Q: The target is an HTH cro/C1-type domain-containing protein from Gluconobacter: MPNLTKIIARNVKALRLERDLTISIFAAKAFLSEELVSEIEEGIHRPTPEELLQISEAFQISPSRLLSDH

The starting antibody Fv, numbered sequentially along each chain, is: VH: EVQLVESGGDLVKPGGSLKLSCAASGFTFSYYLMSWVRQTPDKRLEWVATISPSSVNIYYPDTVKGRFTISRDNAKNTLYLQMSSLKSEDTAMYYCTRGPYSVVPVPDPEDYWGQGTSVTVSS VL: NIMMTQSPSSLAVSAGEKVTMNCKSSQSLPEELKWLIYVAWYQQKPGQSPKLLIYWYTKRASGVPDRFTGSGSGTDFTLTISSVQTEDLAVYYCHQSSILGPWTFGGGTKLEIK

Structure prediction before any mutation:
């Protein structure tokens, strides 16, 4: 089974970079700390369901895109 | 105090249309995922629609998809349900709900229900 | 579609007795996604709208007495009332949802006090 925490990490980082956002700017948009965003992107922290909502709303995407191997 | 007040329920004929409203107060409306849930005459609860804080994510069950449209106006703290092609099966008490999901951390991630507005679809 | 099977459909007990009601979900989400699943219990007294009783499986909502206990995991969930009071006359509904949808409810358990 693929590691879901690493899938989310890769997707969040890719989506952030695709939009030319720094960690600082993205964290502010998502109501998250910069530390938490860094931990998510490093695959250290798996987002809670609420944090997934915060991230998906900040990116203007479906939460399912964060969980997908695409 | 959290308050959700539904309005717009009525008696309508099959095939008709109706728009429900829900006025929200006592919390920051724009932070929350919001839903409509209905209770049919046999007392069963059925989820009807859900909309994310930004409206970018909208979900419906197959029973209403294509006939009902959920929307929100965050500036007016109001949730809406536009219903069309109404059927007798749509007869229910319609509740506005604030679920536990928010885009900011909250100390008590509880949900709340309004008092409901009654929709009757009958010939 | 996800089904919630709630049992029993009704029961009648004397004040002070212990009551247990159960819900079972047909949820088929992969194991790695089950942490997204939210489970709640609602109480609906006659003539009122549903009111949150238990959220996130086991946490009591504000103002809910200690006699109400939620338990369970995976697809099996239980609400226990340790010593039923006359004001507990209601229909009780279990609920399952996630940020991905869908949102489903059990058929309800009608509790009567003899």
């Amino acid at each position: 089974m693929p590691n879901l925490t690493k899938i989310i990490a890769r997707n969040v980082k890719a989506l952030r970079l695709e939009r030319d956002l720094t960690i600082s700017i993205f964290a502010a948009k998502a109501f998250l700390s910069e530390e938490l965003v860094s931990e998510i992107e490093e695959g250290i922290h798996r987002p809670t369901p609420e944090e997934l909502l915060q991230i998906s709303e900040a990116f203007q995407i479906s939460p399912s895109r964060l969980l997908s191997d695409h | 105090e959290v308050q959700l007040v539904e309005s717009g329920g009525d008696l309508v004929k099959p095939g008709g249309s109706l728009k429900l409203s829900c006025a929200a107060s006592g919390f920051t409306f724009s932070y929350y995922l919001m839903s409509w849930v209905r209770q049919t005459p046999d007392k069963r609860l059925e989820w009807v629609a859900t909309i994310s804080p930004s409206s970018v994510n909208i979900y419906y069950p197959d029973t209403v998809k294509g006939r009902f449209t959920i929307s929100r106006d965050n500036a007016k703290n109001t949730l809406y349900l536009q219903m069309s092609s109404l059927k007798s099966e749509d007869t229910a008490m319609y509740y506005c709900t604030r679920g536990p999901y928010s885009v900011v951390p909250v100390p008590d991630p509880e949900d709340y229900w309004g008092q409901g507005t009654s929709v009757t679809v009958s010939s | 579609n996800i089904m919630m099977t709630q049992s029993p459909s009704s029961l009648a007990v004397s004040a002070g007795e212990k009551v247990t009601m159960n819900c079972k979900s047909s949820q088929s989400l992969p194991e790695e996604l089950k942490w997204l699943i939210y489970v709640a219990w609602y109480q609906q007294k006659p003539g009122q709208s549903p009111k949150l009783l238990i959220y996130w499986y086991t946490k009591r909502a504000s103002g809910v007495p200690d006699r109400f206990t939620g338990s369970g995991s995976g697809t099996d969930f239980t609400l226990t009332i340790s010593s039923v009071q006359t004001e507990d006359l209601a229909v009780y509904y279990c609920h399952q949802s996630s940020i991905l949808g869908p949102w489903t409810f059990g058929g309800g358990t009608k509790l009567e006090i003899k």

Every structure and binding outcome here is computed, and none is measured.

How would binding shift with VL K34->R and VL W56->K? K34 in CDR-L1 has no stable target contact, while W56 in CDR-L2 rests against target P49.

A: It would probably strengthen, and this becomes the working design. VL K56 forms a salt bridge with target E50, and VL Y38 gains a hydrogen bond to E50 and contact with P49. VH P105 replaces VH V104 against target F31. Since VL R34 stays unengaged, the charge pairing is the likelier cause, though neither mutation is tested alone.

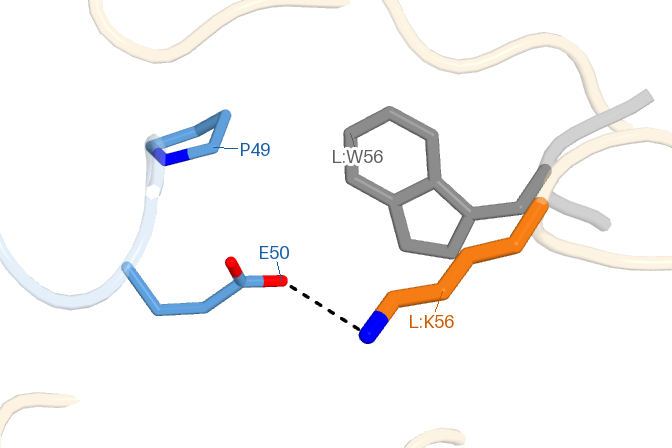
VL W56->K beside target P49 and E50, with the old side chain gray, the new one orange and target residues blue. In every panel, a dashed line is a polar contact in that particular model; a bond that most other predictions lack is treated as absent in the text.

Q: Is VH P100->I an upgrade or a downgrade? This CDR-H3 proline makes no lasting contact with the target.

A: A predicted upgrade, and it is carried forward. The isoleucine stays off the target too, but VH Y31 and V104 now meet target F31 in place of VH P105. Removing proline's backbone constraint may let the loop settle better.

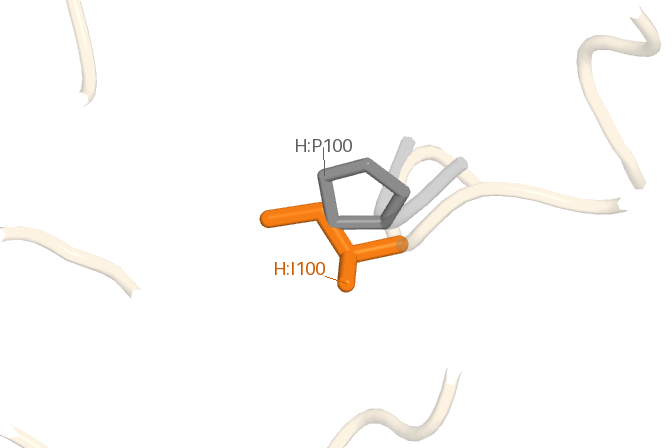
VH P100->I, with no target residue near enough to draw.

Q: How would VH Y31->N with VH E110->R fare against the working design? Y31 in CDR-H1 lies against target F31, and E110 in CDR-H3 has no regular target partner.

A: Likely far worse, so both are dropped. Neither new residue engages the target, and VH V103 loses its packing and backbone hydrogen bond with target Q54. Either the missing ring or the charge reversal could be unsettling CDR-H3.

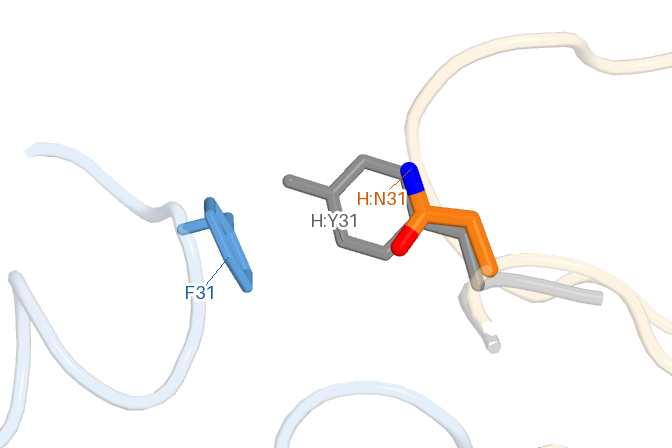
VH Y31->N beside target F31.

Q: What happens to binding with VH D111->P in CDR-H3 and VL K59->N in CDR-L2? Neither original residue consistently touches the target.

A: It probably does not shift, and the working design stands. The replacements also stay clear. Contacts of VH Y31 with target F31 and VH V56 with target I61 disappear, suggesting that these contribute little.

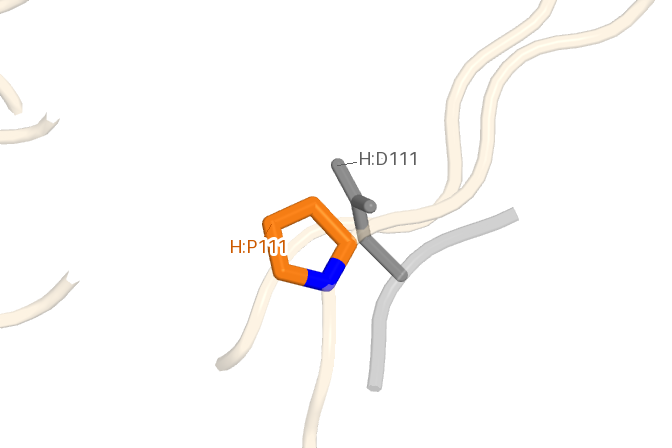
VH D111->P, with no target residue within drawing range.

Q: Is VH D111->P alone, at that same noncontacting position, a step up or down?

A: Neither; the prediction is a sideways move, and it is not kept. The same contacts lapse and the proline adds none, so the aspartate appears dispensable.

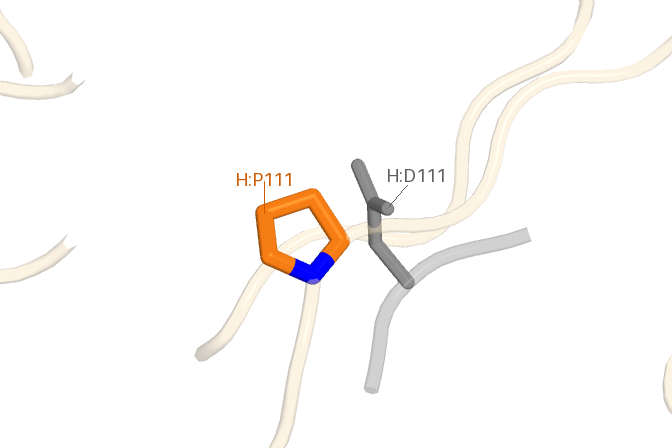
VH D111->P, with no target residue close enough to show.

Q: Were the binder to carry VH Y31->I and VH S102->G, how would it compare? Y31 touches target F31, and S102 in CDR-H3 grazes target L53 and Q54.

A: It is expected to do far worse and is set aside. VH I31 loses target F31, while VH G102 still brushes L53 and Q54. VH Y101 gains contact with target E50, and VH N57 loses target S62. Glycine may loosen the loop, or the tyrosine may have a structural role, since its F31 contact can vanish harmlessly. This pair cannot separate those ideas.

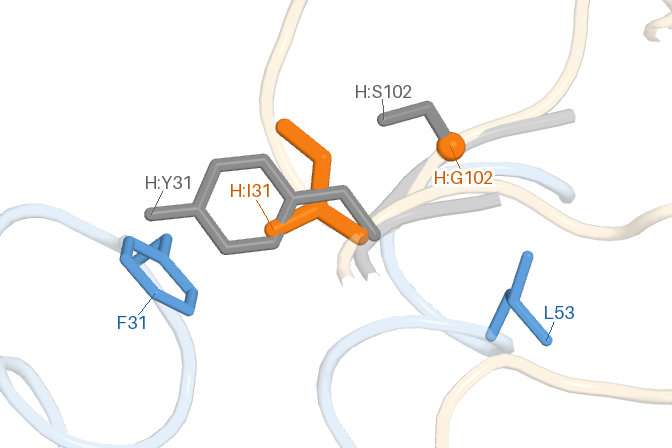
VH S102->G and VH Y31->I with target F31 and L53.

Q: How would binding respond to VH S52->D and VH Y59->A in CDR-H2? S52 hydrogen-bonds to target E57, and Y59 lightly touches target S62 and P63.

A: It would likely weaken sharply, so neither is kept. VH D52 puts a negative charge against target E57 where a hydrogen bond was, and VH A59 has no stable contact. Repulsion is a plausible cause, although removing the tyrosine may contribute.

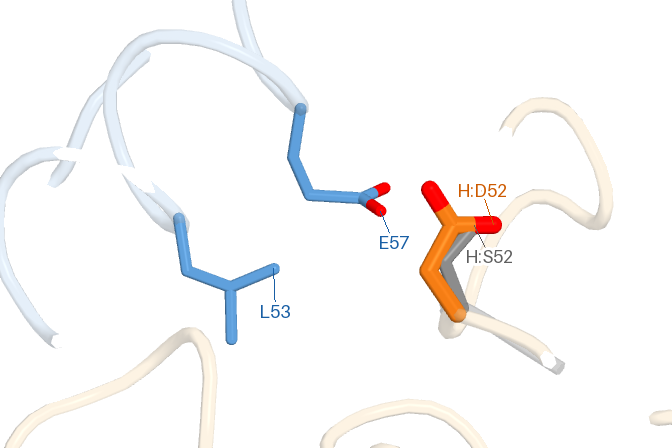
VH S52->D near target L53 and E57.

Q: Is VH D108->N, at a CDR-H3 position without a persistent target contact, an upgrade or a downgrade?

A: Neither, by prediction, and the working design is unchanged. The asparagine finds no partner, while VL W35 trades target T48 for L67. This charge seems to matter little.

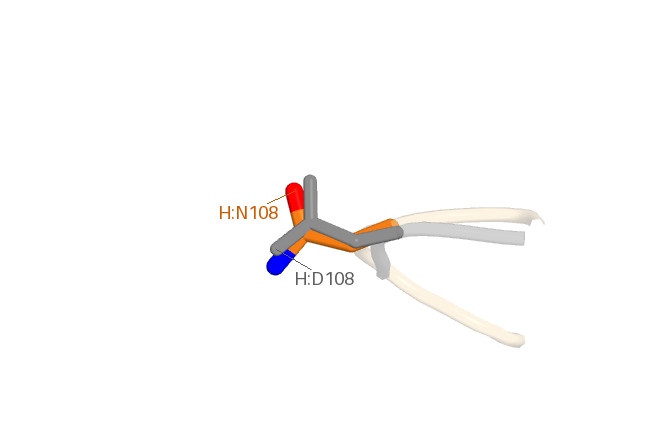
VH D108->N, with no target residue near enough to appear.

Q: How would VL K59->N fare by itself, given that the lysine has no hold on the target?

A: Likely on par with the working design, which stays. The asparagine is also unengaged. VH Y31, VH V56 and VL W35 lose target F31, I61 and T48 respectively, apparently at little cost.

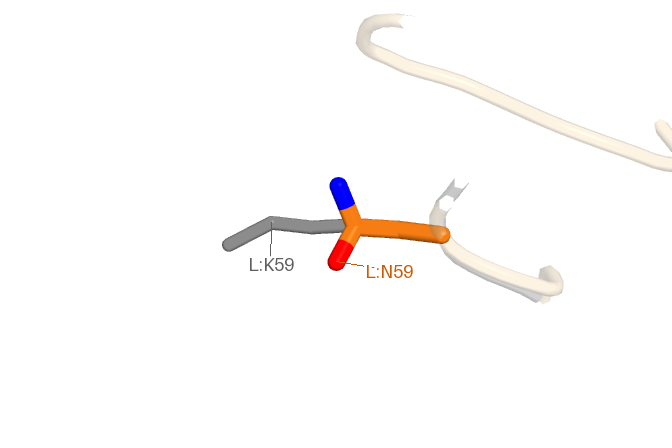
VL K59->N, with no target residue in drawing range.

Q: How would binding shift with VH P53->N and VL W35->T? P53 in CDR-H2 sits against target E57. W35 in CDR-L1 spreads across target L4, I8, R46, P47, T48, P49 and L52.

A: It would probably weaken greatly, and the pair is discarded. The binder cannot be placed reliably, so its new contacts are unknown. Threonine is presumably too small to cover tryptophan's largely hydrophobic patch, but losing the proline could also disturb CDR-H2.

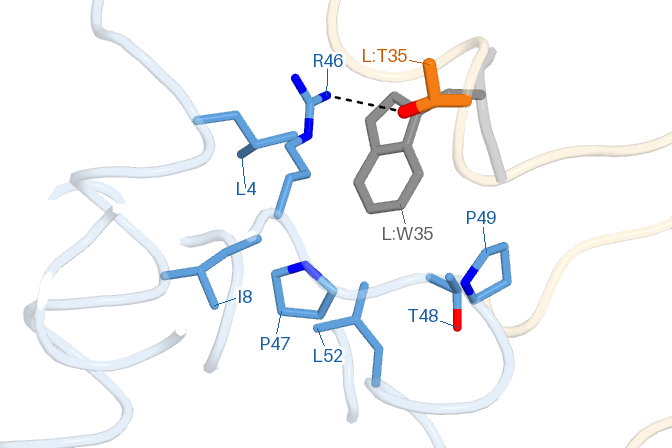
VL W35->T with target L4, I8, R46, P47, T48, P49 and L52.

Q: Is VH L33->M in CDR-H1, together with VL K59->N, a step up or down? Neither original residue keeps contact with the target.

A: A predicted step up, and both join the working design. VH M33 reaches L53 on a target helix, while VL N59 remains unengaged. Because VL K59->N alone changes little, the methionine probably earns the credit, its longer, flexible chain reaching a hydrophobic surface that leucine misses.

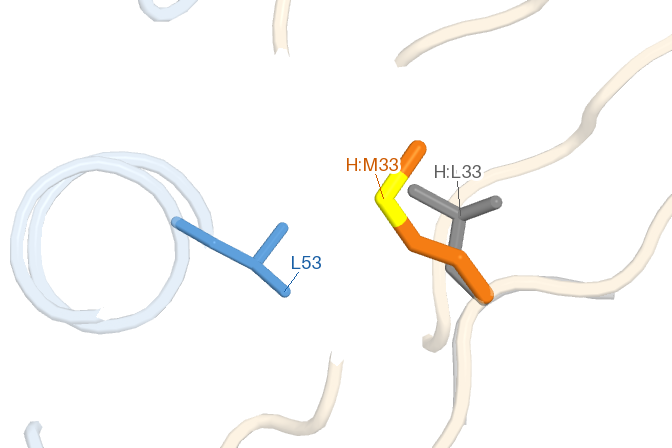
VH L33->M beside target L53.

Q: How would VH Y59->D with VH S102->Y compare with the working design? Y59 skims target P63, and S102 skims target E50, L53 and Q54.

A: Likely much worse, so they are left out. VH D59 loses its contact, VH Y102 still only grazes the same residues, and VL L100 gains target L67. These contacts do not explain so large a drop. Both positions appear in other unfavorable pairs, but neither is changed alone.

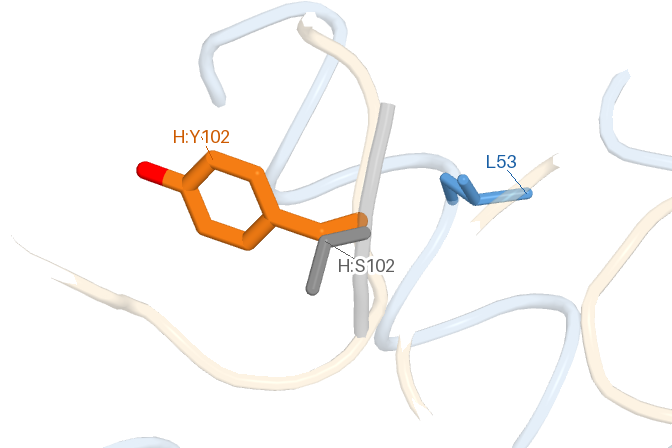
VH S102->Y beside target L53.

Q: What would VH S52->R do to binding, replacing the serine that hydrogen-bonds to target E57?

A: It would likely weaken it greatly, and serine stays. Yet the arginine forms a salt bridge with target E57, hydrogen-bonds to target S56 and the I61 backbone, and lies against target L53, E57 and P63. VH S54 loses its hydrogen bond to target Q60. Arginine's bulk, or the cost of burying its charge, may outweigh the additions. Together with the aspartate design, this suggests a site suited to a small, neutral side chain.

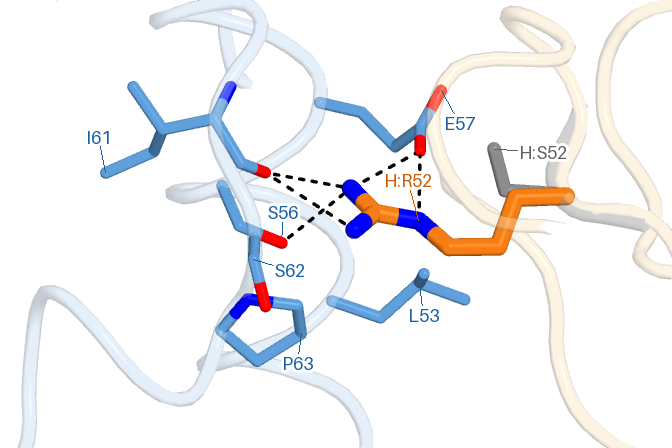
VH S52->R among target L53, S56, E57, I61, S62 and P63.

Q: Is VL W35->Y with VL L100->I an upgrade or a downgrade? W35 covers target L4, I8, R46, T48, P49 and L52, and L100 in CDR-L3 meets target P63 and S64.

A: A sideways move in the predictions, and not adopted. VL Y35 keeps target L4, R46 and P49 and hydrogen-bonds to the P47 backbone. VL I100 keeps only target P63, and VL L33 picks up target L4. The new interactions may offset the smaller ring's reduced coverage.

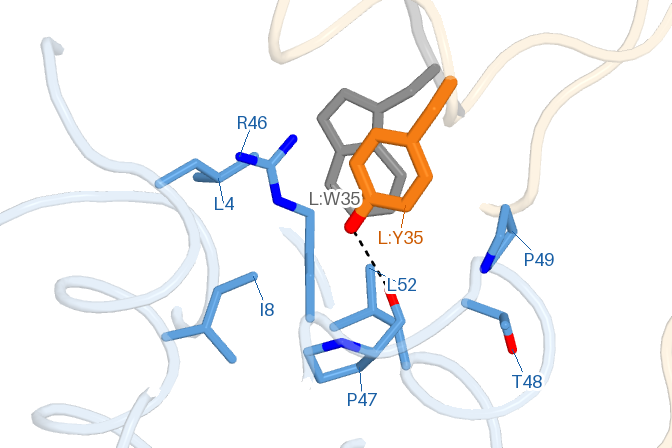
VL W35->Y with target L4, I8, R46, P47, T48, P49 and L52.

Q: How would the binder fare with VL E32->T and VL L36->V in CDR-L1? E32 lies against target P2 and L4, and L36 against target P49.

A: Likely far worse than the working design, which is retained. No dependable binding arrangement emerges, so there are no new contacts to interpret. The shorter, beta-branched side chains may lose reach or distort the loop carrying VL W35, and either could be responsible.

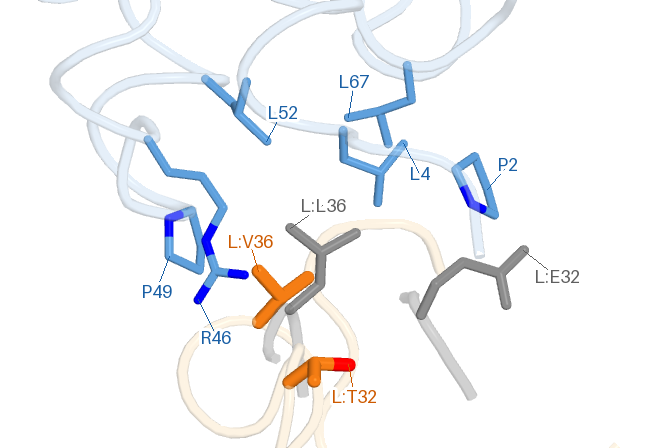
VL L36->V and VL E32->T, laid onto the earlier design's pose, with target P2, L4, R46, P49, L52 and L67.

Q: Which design is best overall?

A: The one combining VH L33->M and P100->I with VL K34->R, W56->K and K59->N. It is predicted to bind far better than the start, with a confidently modelled interface. Its sequence is: VH: EVQLVESGGDLVKPGGSLKLSCAASGFTFSYYMMSWVRQTPDKRLEWVATISPSSVNIYYPDTVKGRFTISRDNAKNTLYLQMSSLKSEDTAMYYCTRGIYSVVPVPDPEDYWGQGTSVTVSS VL: NIMMTQSPSSLAVSAGEKVTMNCKSSQSLPEELRWLIYVAWYQQKPGQSPKLLIYKYTNRASGVPDRFTGSGSGTDFTLTISSVQTEDLAVYYCHQSSILGPWTFGGGTKLEIK

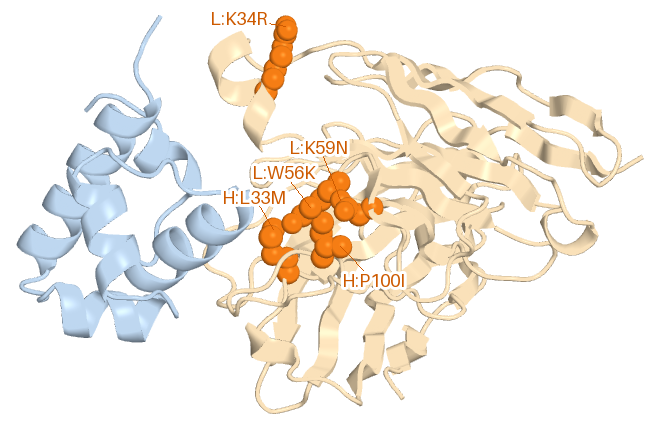
The whole final complex, with the target pale blue, the binder pale orange and side chains that differ from the start as orange spheres.

Q: What does this target want from a binder?

A: The predictions favor different partners for its glutamates. Target E50 suits a positive charge at VL 56 and a hydrogen bond from VL Y38. Target E57 suits the small hydroxyl side chains of VH S52 and S54, with VH P53 alongside and VH N57 bonding to the nearby target I61 backbone.

They also favor hydrophobic cover: VH M33 and V103 on target L53, VH V104 on target F31, VL I99 and L100 on target P63, and a large aromatic at VL 35 over target L4 and P49, flanked by VL E32 and L36. Isoleucine is preferred to proline at VH 100, probably for loop shape.

They argue against charge or bulk at VH 52. Less certainly, because those mutations come in pairs, they discourage swapping the CDR-L1 contact residues for short side chains or replacing VH Y31, Y59 or S102.